Scientist: The target is a clan AA aspartic protease from Chloroflexota.

Target sequence: MGRTEVNATIIGPEVERDFTFLVDTGAVFVGLPAEAIEDLGLVPIPDGSRRFVTANGVVERDTYSAYGRLEEQGFLATVITSPIPLIGYELLENMRFRVNPVTQSLERVGDEEMWPPYQL

Starting minibinder: RRRRRRRLSRPSALRWLVRMLYFIFVRARARNDDGDDDDYDYPFAGYRGMSRSSLRSFILLITRKVLAFIRRQ

Predicted complex (target, then binder):
């Protein structure tokens, strides 16, 4: 089973930290461990808590806002707690990145030339 | 050995604040208010359930936090 990892910097108001994120195809958020969220000084979004259904029942997670930088491209991230650093695939698509399934690496996509049209 | 954790400089902290404010204001004003979440506006995904007063409170909070940090440096 292929795993795709990406290095990016998450920037809080006072501190920035580099992380190796596992790309998560099931999310649009950035996930970070609680210690990292606290260390970065991220501020909870008021009324931004979200409920998630997990195998262990319903859990509620605060959400945070942070700025990020990946391969010289800045992005705004909604952050939730996660046991490991995760980055949602939909976030990467919004930055015009795609996973190359052969190399399991990120590739930057141009406006209309990412993949030959016949692959659709 | 490169450092993984770095304190922001004053210009970088101000830039962080400006970028956050710009994205929040622009996206919040441009939202089409479709109701549900099928139009998933990524930069504001965590803000869709917030009232305008909560959003303003959040903006004031991050602004004061950054300005306090800058003054202390």
């Amino acid at each position: 089973m292929g795993r795709t990892e990406v290095n990016a910097t998450i920037i809080g108001p006072e501190v920035e930290r580099d992380f190796t994120f596992l790309v998560d195809t099931g999310a649009v958020f950035v996930g970070l461990p609680a210690e990292a969220i606290e260390d970065l000084g991220l501020v909870p979004i008021p009324d931004g808590s979200r409920r998630f259904v997990t195998a262990n029942g319903v859990v509620e997670r605060d959400t945070y806002s942070a700025y990020g930088r990946l391969e010289e491209q800045g992005f705004l991230a909604t952050v939730i707690t996660s046991p490991i650093p995760l980055i949602g695939y939909e976030l990467l698509e919004n930055m015009r990145f795609r996973v190359n399934p052969v190399t399991q690496s990120l590739e930057r996509v141009g406006d209309e030339e990412m993949w030959p049209p016949y692959q659709l | 050995r490169r450092r993984r954790r770095r304190r922001l400089s004053r210009p970088s902290a101000l830039r962080w604040l400006v970028r956050m404010l710009y994205f929040i204001f622009v996206r919040a004003r441009a939202r089409n208010d479709d109701g549900d979440d099928d139009d998933y506006d990524y930069p504001f995904a965590g803000y869709r359930g917030m009232s305008r007063s909560s959003l303003r409170s959040f903006i004031l909070l991050i602004t004061r936090k950054v300005l306090a940090f800058i003054r202390r440096q």

Colleague: All structures and outcomes here are computed rather than measured, so every statement about binding is a prediction.

Scientist: What do Arg5→Phe in the binder's strand and Leu8→Trp in the following loop do?

Colleague: Predicted affinity falls sharply. Arg5 had a salt bridge to target Asp39, and Leu8 nestled against target Ile11 and Pro13 through Glu16. The variant has no reliable pose, and neither edit can be blamed alone.

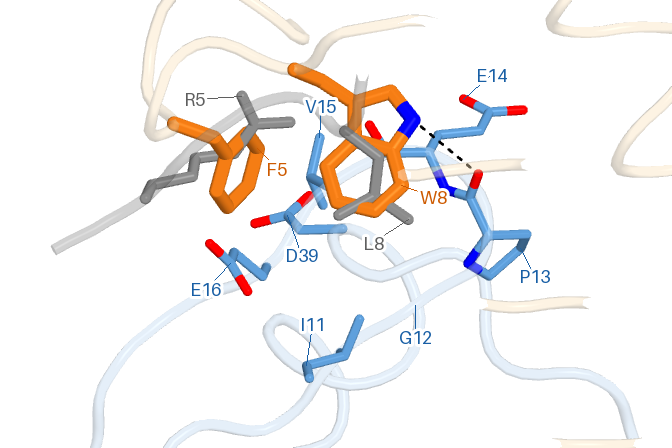
Arg5→Phe and Leu8→Trp near target Ile11, Val15 and Asp39, with old side chains gray, new ones orange and target residues blue. Here and below, any dashes link polar atoms that lie close in one sampled model; only those that persist from model to model count as bonds in the text.

Scientist: And Arg5→Tyr alone?

Colleague: It ranks about level, so the incumbent, our best design so far, stays. Tyrosine loses the salt bridge but hydrogen-bonds to target Arg17 and reaches Leu40, which may compensate.

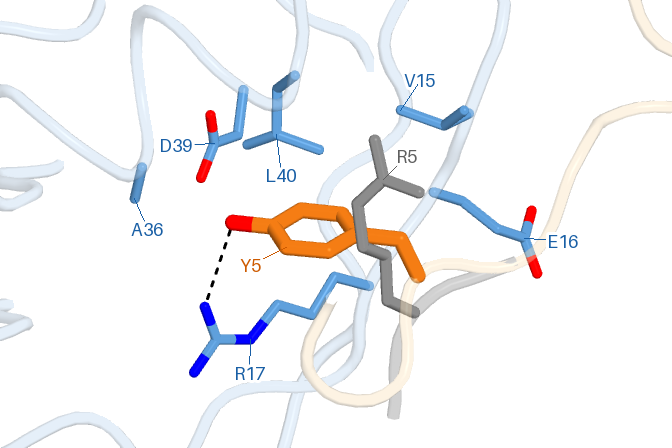
Arg5→Tyr beside target Arg17, Asp39 and Leu40.

Scientist: What about Arg5→Ala with Met20→Leu in the first helix?

Colleague: That is a far poorer predicted binder, with no dependable pose. Alanine is probably too short to cover target Val15, Arg17 and Asp39, though altering Met20, which touched target Leu76, could also matter.

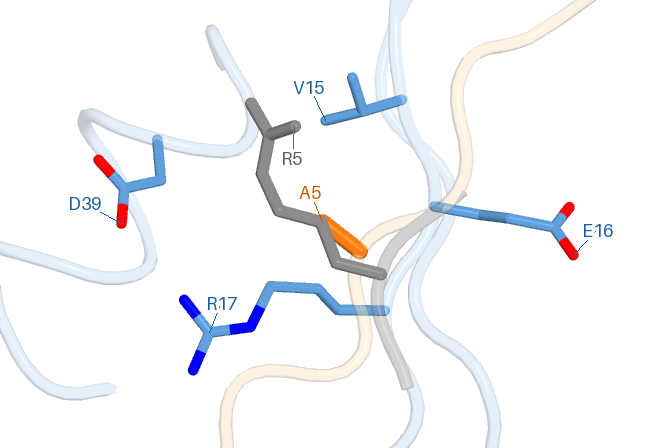
Arg5→Ala near target Val15, Arg17 and Asp39.

Scientist: How about Asp41→Asn in a loop and Gly46→Pro in the second helix?

Colleague: The pair ranks higher and becomes the incumbent. Position 41 has no stable contact either way. Proline rests against target Ile45, which glycine only grazed, and may stiffen the backbone, but the edits share the credit.

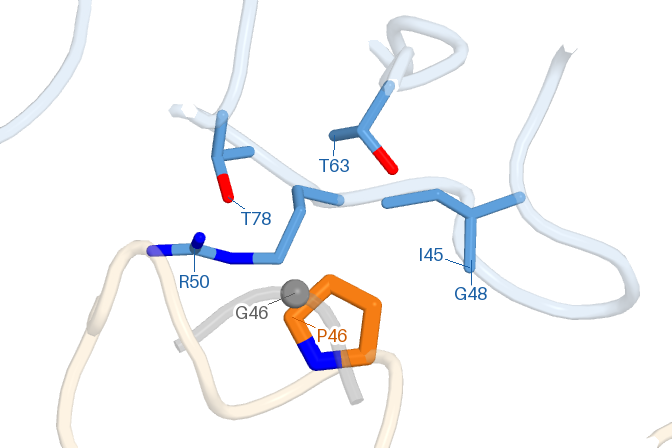
Gly46→Pro near target Ile45, Arg50 and Thr78.

Scientist: What does Phe69→Tyr do in the third helix?

Colleague: Predicted affinity hardly moves, so it is not kept. The ring still lies against target Glu14, and the hydroxyl adds a hydrogen bond to that residue's backbone without evident benefit.

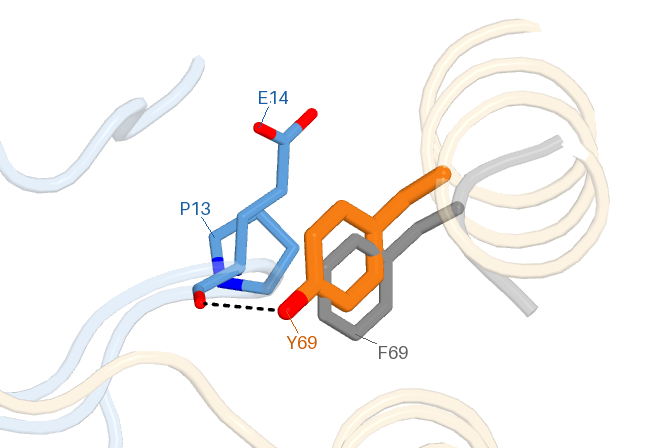
Phe69→Tyr beside target Pro13 and Glu14.

Scientist: And Phe23→Arg in the first helix, with Ile70→Leu in the third?

Colleague: Together they are expected to hurt. Arginine still meets target Leu76, but a charged group probably suits that greasy surface less than phenylalanine does. Position 70 makes no lasting contact, though its effect isn't separated.

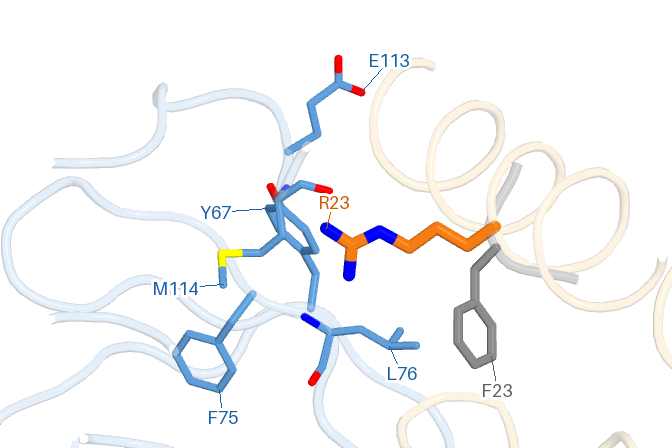
Phe23→Arg near target Tyr67, Phe75 and Leu76.

Scientist: What happens with Arg19→Met in the first helix and Tyr47→Ala in the second?

Colleague: The ranking is essentially unchanged, and the incumbent stays. Alanine gives up contact with target Ile45 and a hydrogen bond to Ser65. Methionine keeps target Tyr67 and adds Leu76 as the pose shifts, so gains may offset losses.

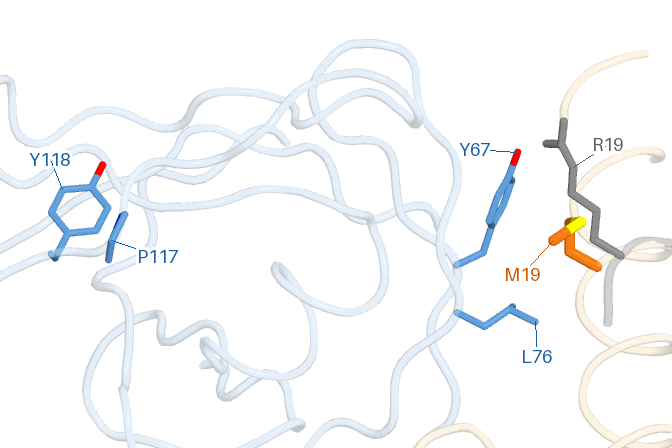
Arg19→Met near target Tyr67 and Leu76.

Scientist: What about the loop edit Tyr42→Asp?

Colleague: It gives a better predicted binder and is carried forward. In the incumbent, tyrosine only brushed target Val28 and Arg50, and aspartate merely brushes Val28. Binder Ser54 gains contact with target Pro46, but the contacts don't clearly explain the improvement.

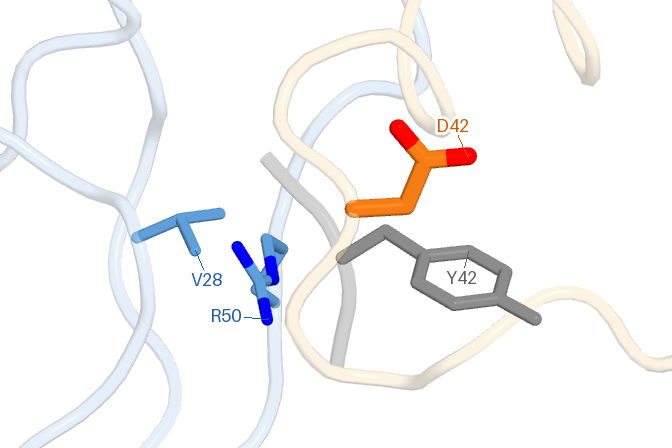
Tyr42→Asp near target Val28 and Arg50.

Scientist: And Arg5→Lys with Lys65→Arg in the third helix?

Colleague: The pair is computed to be neutral and is left behind. Both keep their positive charge and salt bridges, to target Asp39 and Glu14 respectively. Lys5 loses touch with target Arg17, while Arg65 loses target Val43 but hydrogen-bonds to the backbone of Gly41.

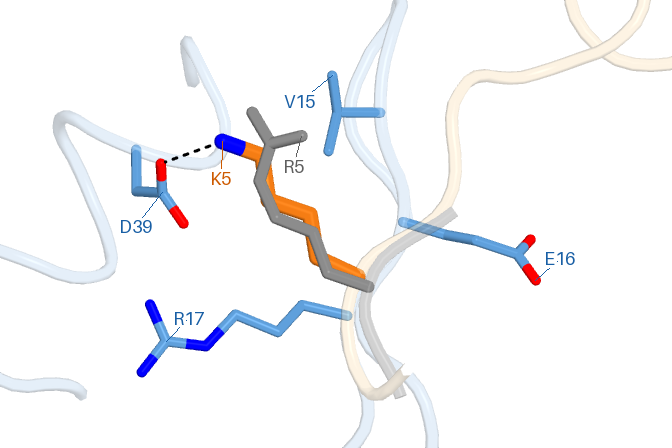
Arg5→Lys near target Val15, Arg17 and Asp39.

Scientist: How does Arg5→Tyr fare on the present incumbent?

Colleague: It ranks about the same and isn't adopted. Tyrosine again trades the salt bridge for a hydrogen bond to target Arg17 and contact with Leu40. Positive charge seems optional here.

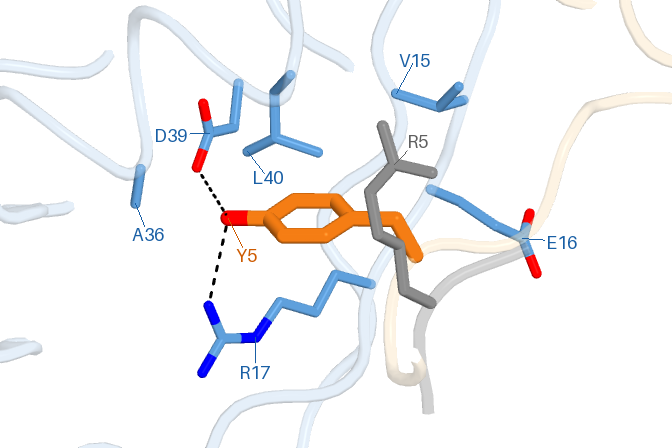
Arg5→Tyr among target Val15, Arg17, Asp39 and Leu40.

Scientist: What about Arg19→Lys with the loop edit Met50→Arg?

Colleague: Predicted affinity falls a long way. Lysine still touches target Tyr67. The new arginine forms a salt bridge with target Asp47 but abandons methionine's contact with target Pro46, and binder Phe23 and Tyr47 lose contacts with target Phe75 and Leu76, respectively. Lost hydrophobic packing may outweigh the charge pair, though neither edit is isolated.

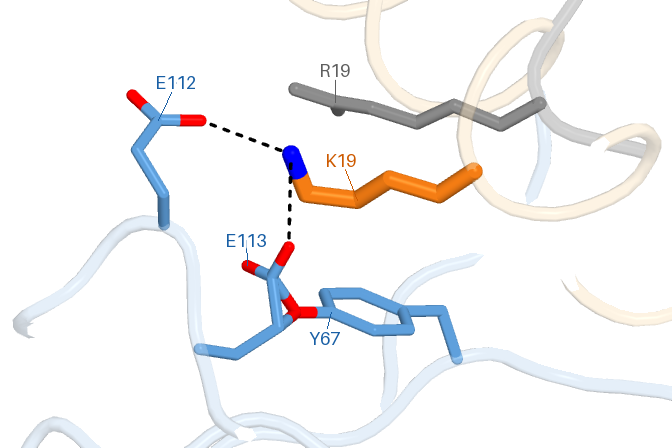
Arg19→Lys near target Tyr67, Glu112 and Glu113.

Scientist: And Val26→Arg in the first helix?

Colleague: It is computed to be unfavorable. Valine had no consistent contact, and arginine only skims target Glu107. Binder Lys65 loses its salt bridge to target Glu14, so the cost may be indirect.

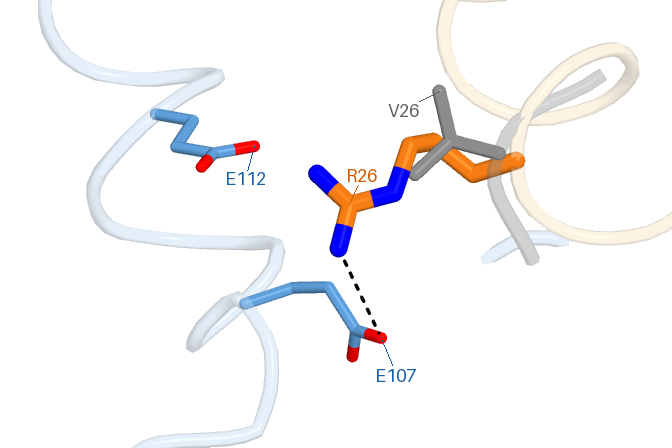
Val26→Arg near target Glu107 and Glu112, with the old binder overlaid on the new pose.

Scientist: What do the loop edits Arg4→Asp and Leu8→Arg do?

Colleague: The variant ranks far lower. Backbone hydrogen bonds from Arg4 to target Asp18 and from Leu8 to target Glu14 vanish, along with leucine's packing, and binder Arg5 loses contacts too. Aspartate may repel target Asp18, or arginine may fit leucine's niche badly.

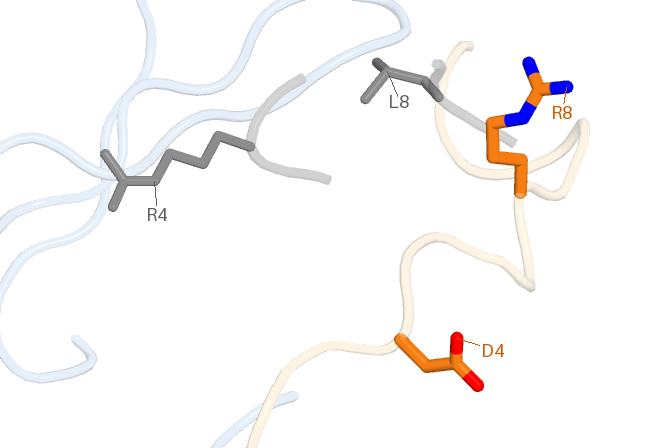
Arg4→Asp and Leu8→Arg, with the old binder overlaid on the new pose and no target residue near enough to draw.

Scientist: How about Phe23→Leu with Ile62→Met in the third helix?

Colleague: Predicted affinity holds steady, and so does the incumbent. Leucine loses target Phe75 but keeps Tyr67 and Leu76, while methionine, like isoleucine, meets target Val43. Both sites seem to tolerate another hydrophobic side chain.

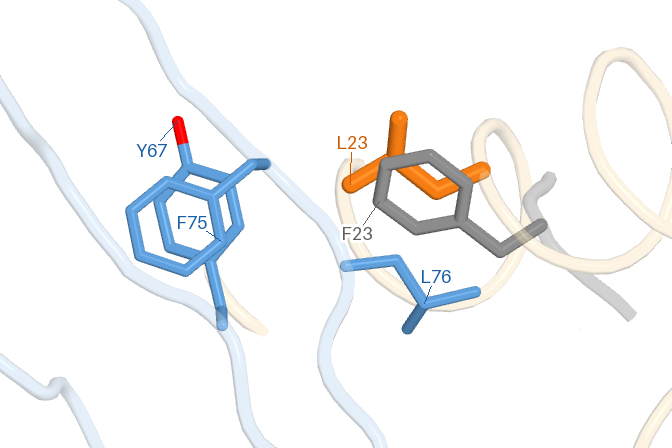
Phe23→Leu near target Tyr67, Phe75 and Leu76.

Scientist: And Pro46→Arg with Phe69→Ile?

Colleague: They are expected to hurt badly. Arginine leaves target Ile45 for Thr78 and puts its positive charge near target Arg50. Isoleucine keeps target Glu14 and adds Pro13. Repulsion is a plausible cause, but the pairing leaves that open.

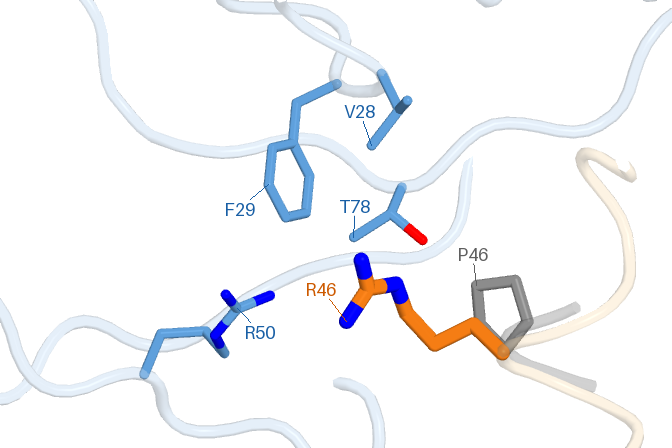
Pro46→Arg near target Arg50 and Thr78, with the old binder overlaid on the new pose.

Scientist: What about Phe58→Leu and Phe69→Tyr, both in the third helix?

Colleague: That makes a poorer predicted binder. Phe58 spanned target Val43, Pro46 and Ser65, whereas leucine reaches only Pro46. Tyr69 again bonds to the backbone of target Glu14. Since it was neutral alone on an earlier incumbent, the smaller side chain at 58 is the likelier cause.

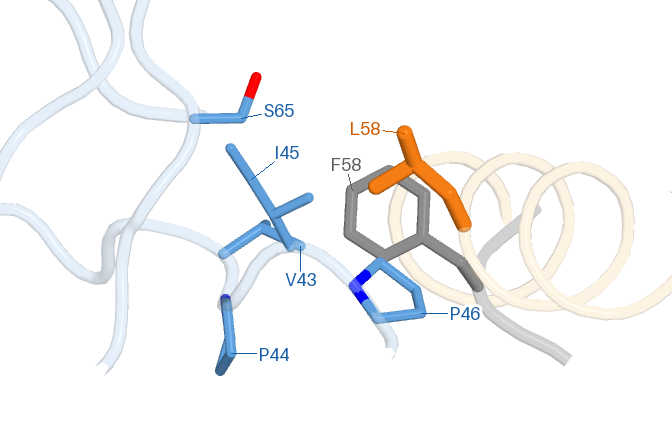
Phe58→Leu near target Val43, Pro46 and Ser65.

Scientist: And Ser54→Leu in that same helix?

Colleague: It ranks lower. Serine touched target Pro46 and hydrogen-bonded to Asp47. Leucine simply leans on Asp47, probably a poor match for a carboxylate, and binder Phe58 loses contact with target Ser65.

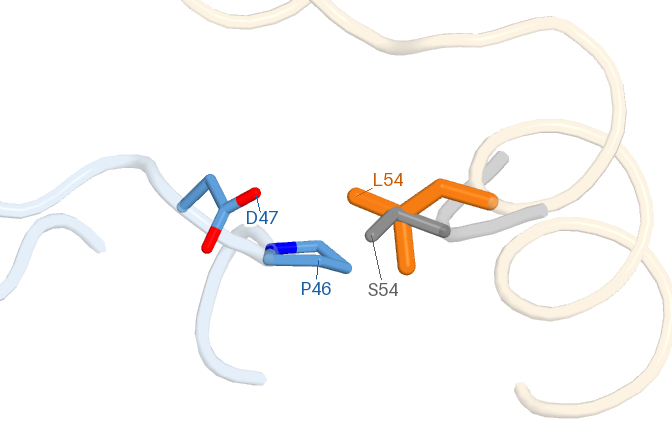
Ser54→Leu beside target Pro46 and Asp47.

Scientist: Which design is best overall?

Colleague: The one carrying Asp41→Asn, Tyr42→Asp and Gly46→Pro. It is a far better predicted binder than the start, with a confidently modelled interface.

Final sequence: RRRRRRRLSRPSALRWLVRMLYFIFVRARARNDDGDDDDYNDPFAPYRGMSRSSLRSFILLITRKVLAFIRRQ

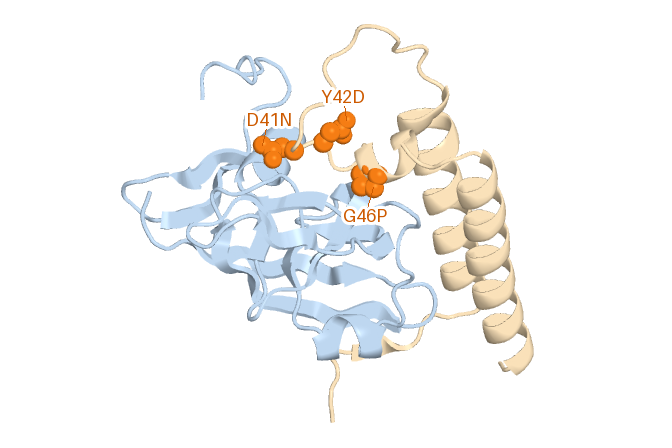
The final complex, with the target pale blue, the binder pale orange and side chains that differ from the start as orange spheres.

Scientist: So what does this target want from a binder?

Colleague: The predictions favor keeping binder Arg4, Arg6 and Leu8 hydrogen-bonded through their backbones to target Asp18, Glu16 and Glu14. Position 5 accepts arginine, lysine or tyrosine, all long with polar tips. Both variants replacing Leu8 rank far lower, although each carries another edit.

They also favor hydrophobic cover: binder Trp16 on target Ile11 through Pro13, Met20 and phenylalanine or leucine at 23 around target Leu76, and Met50, Phe58 and Ile62 along target Val43 to Pro46. Polar partners help define the edges, with binder Ser54 facing target Asp47 and lysine or arginine at 65 facing target Glu14. Binder Asn41 and Pro46 are favored as a pair, and aspartate beats tyrosine at 42.

The predictions discourage arginine at binder position 26, leucine at 54 and probably a smaller side chain at 58. Less certainly, because the edits come in pairs, they discourage arginine at 23, 46 and 50. An added hydrogen bond or salt bridge doesn't by itself ensure higher predicted affinity.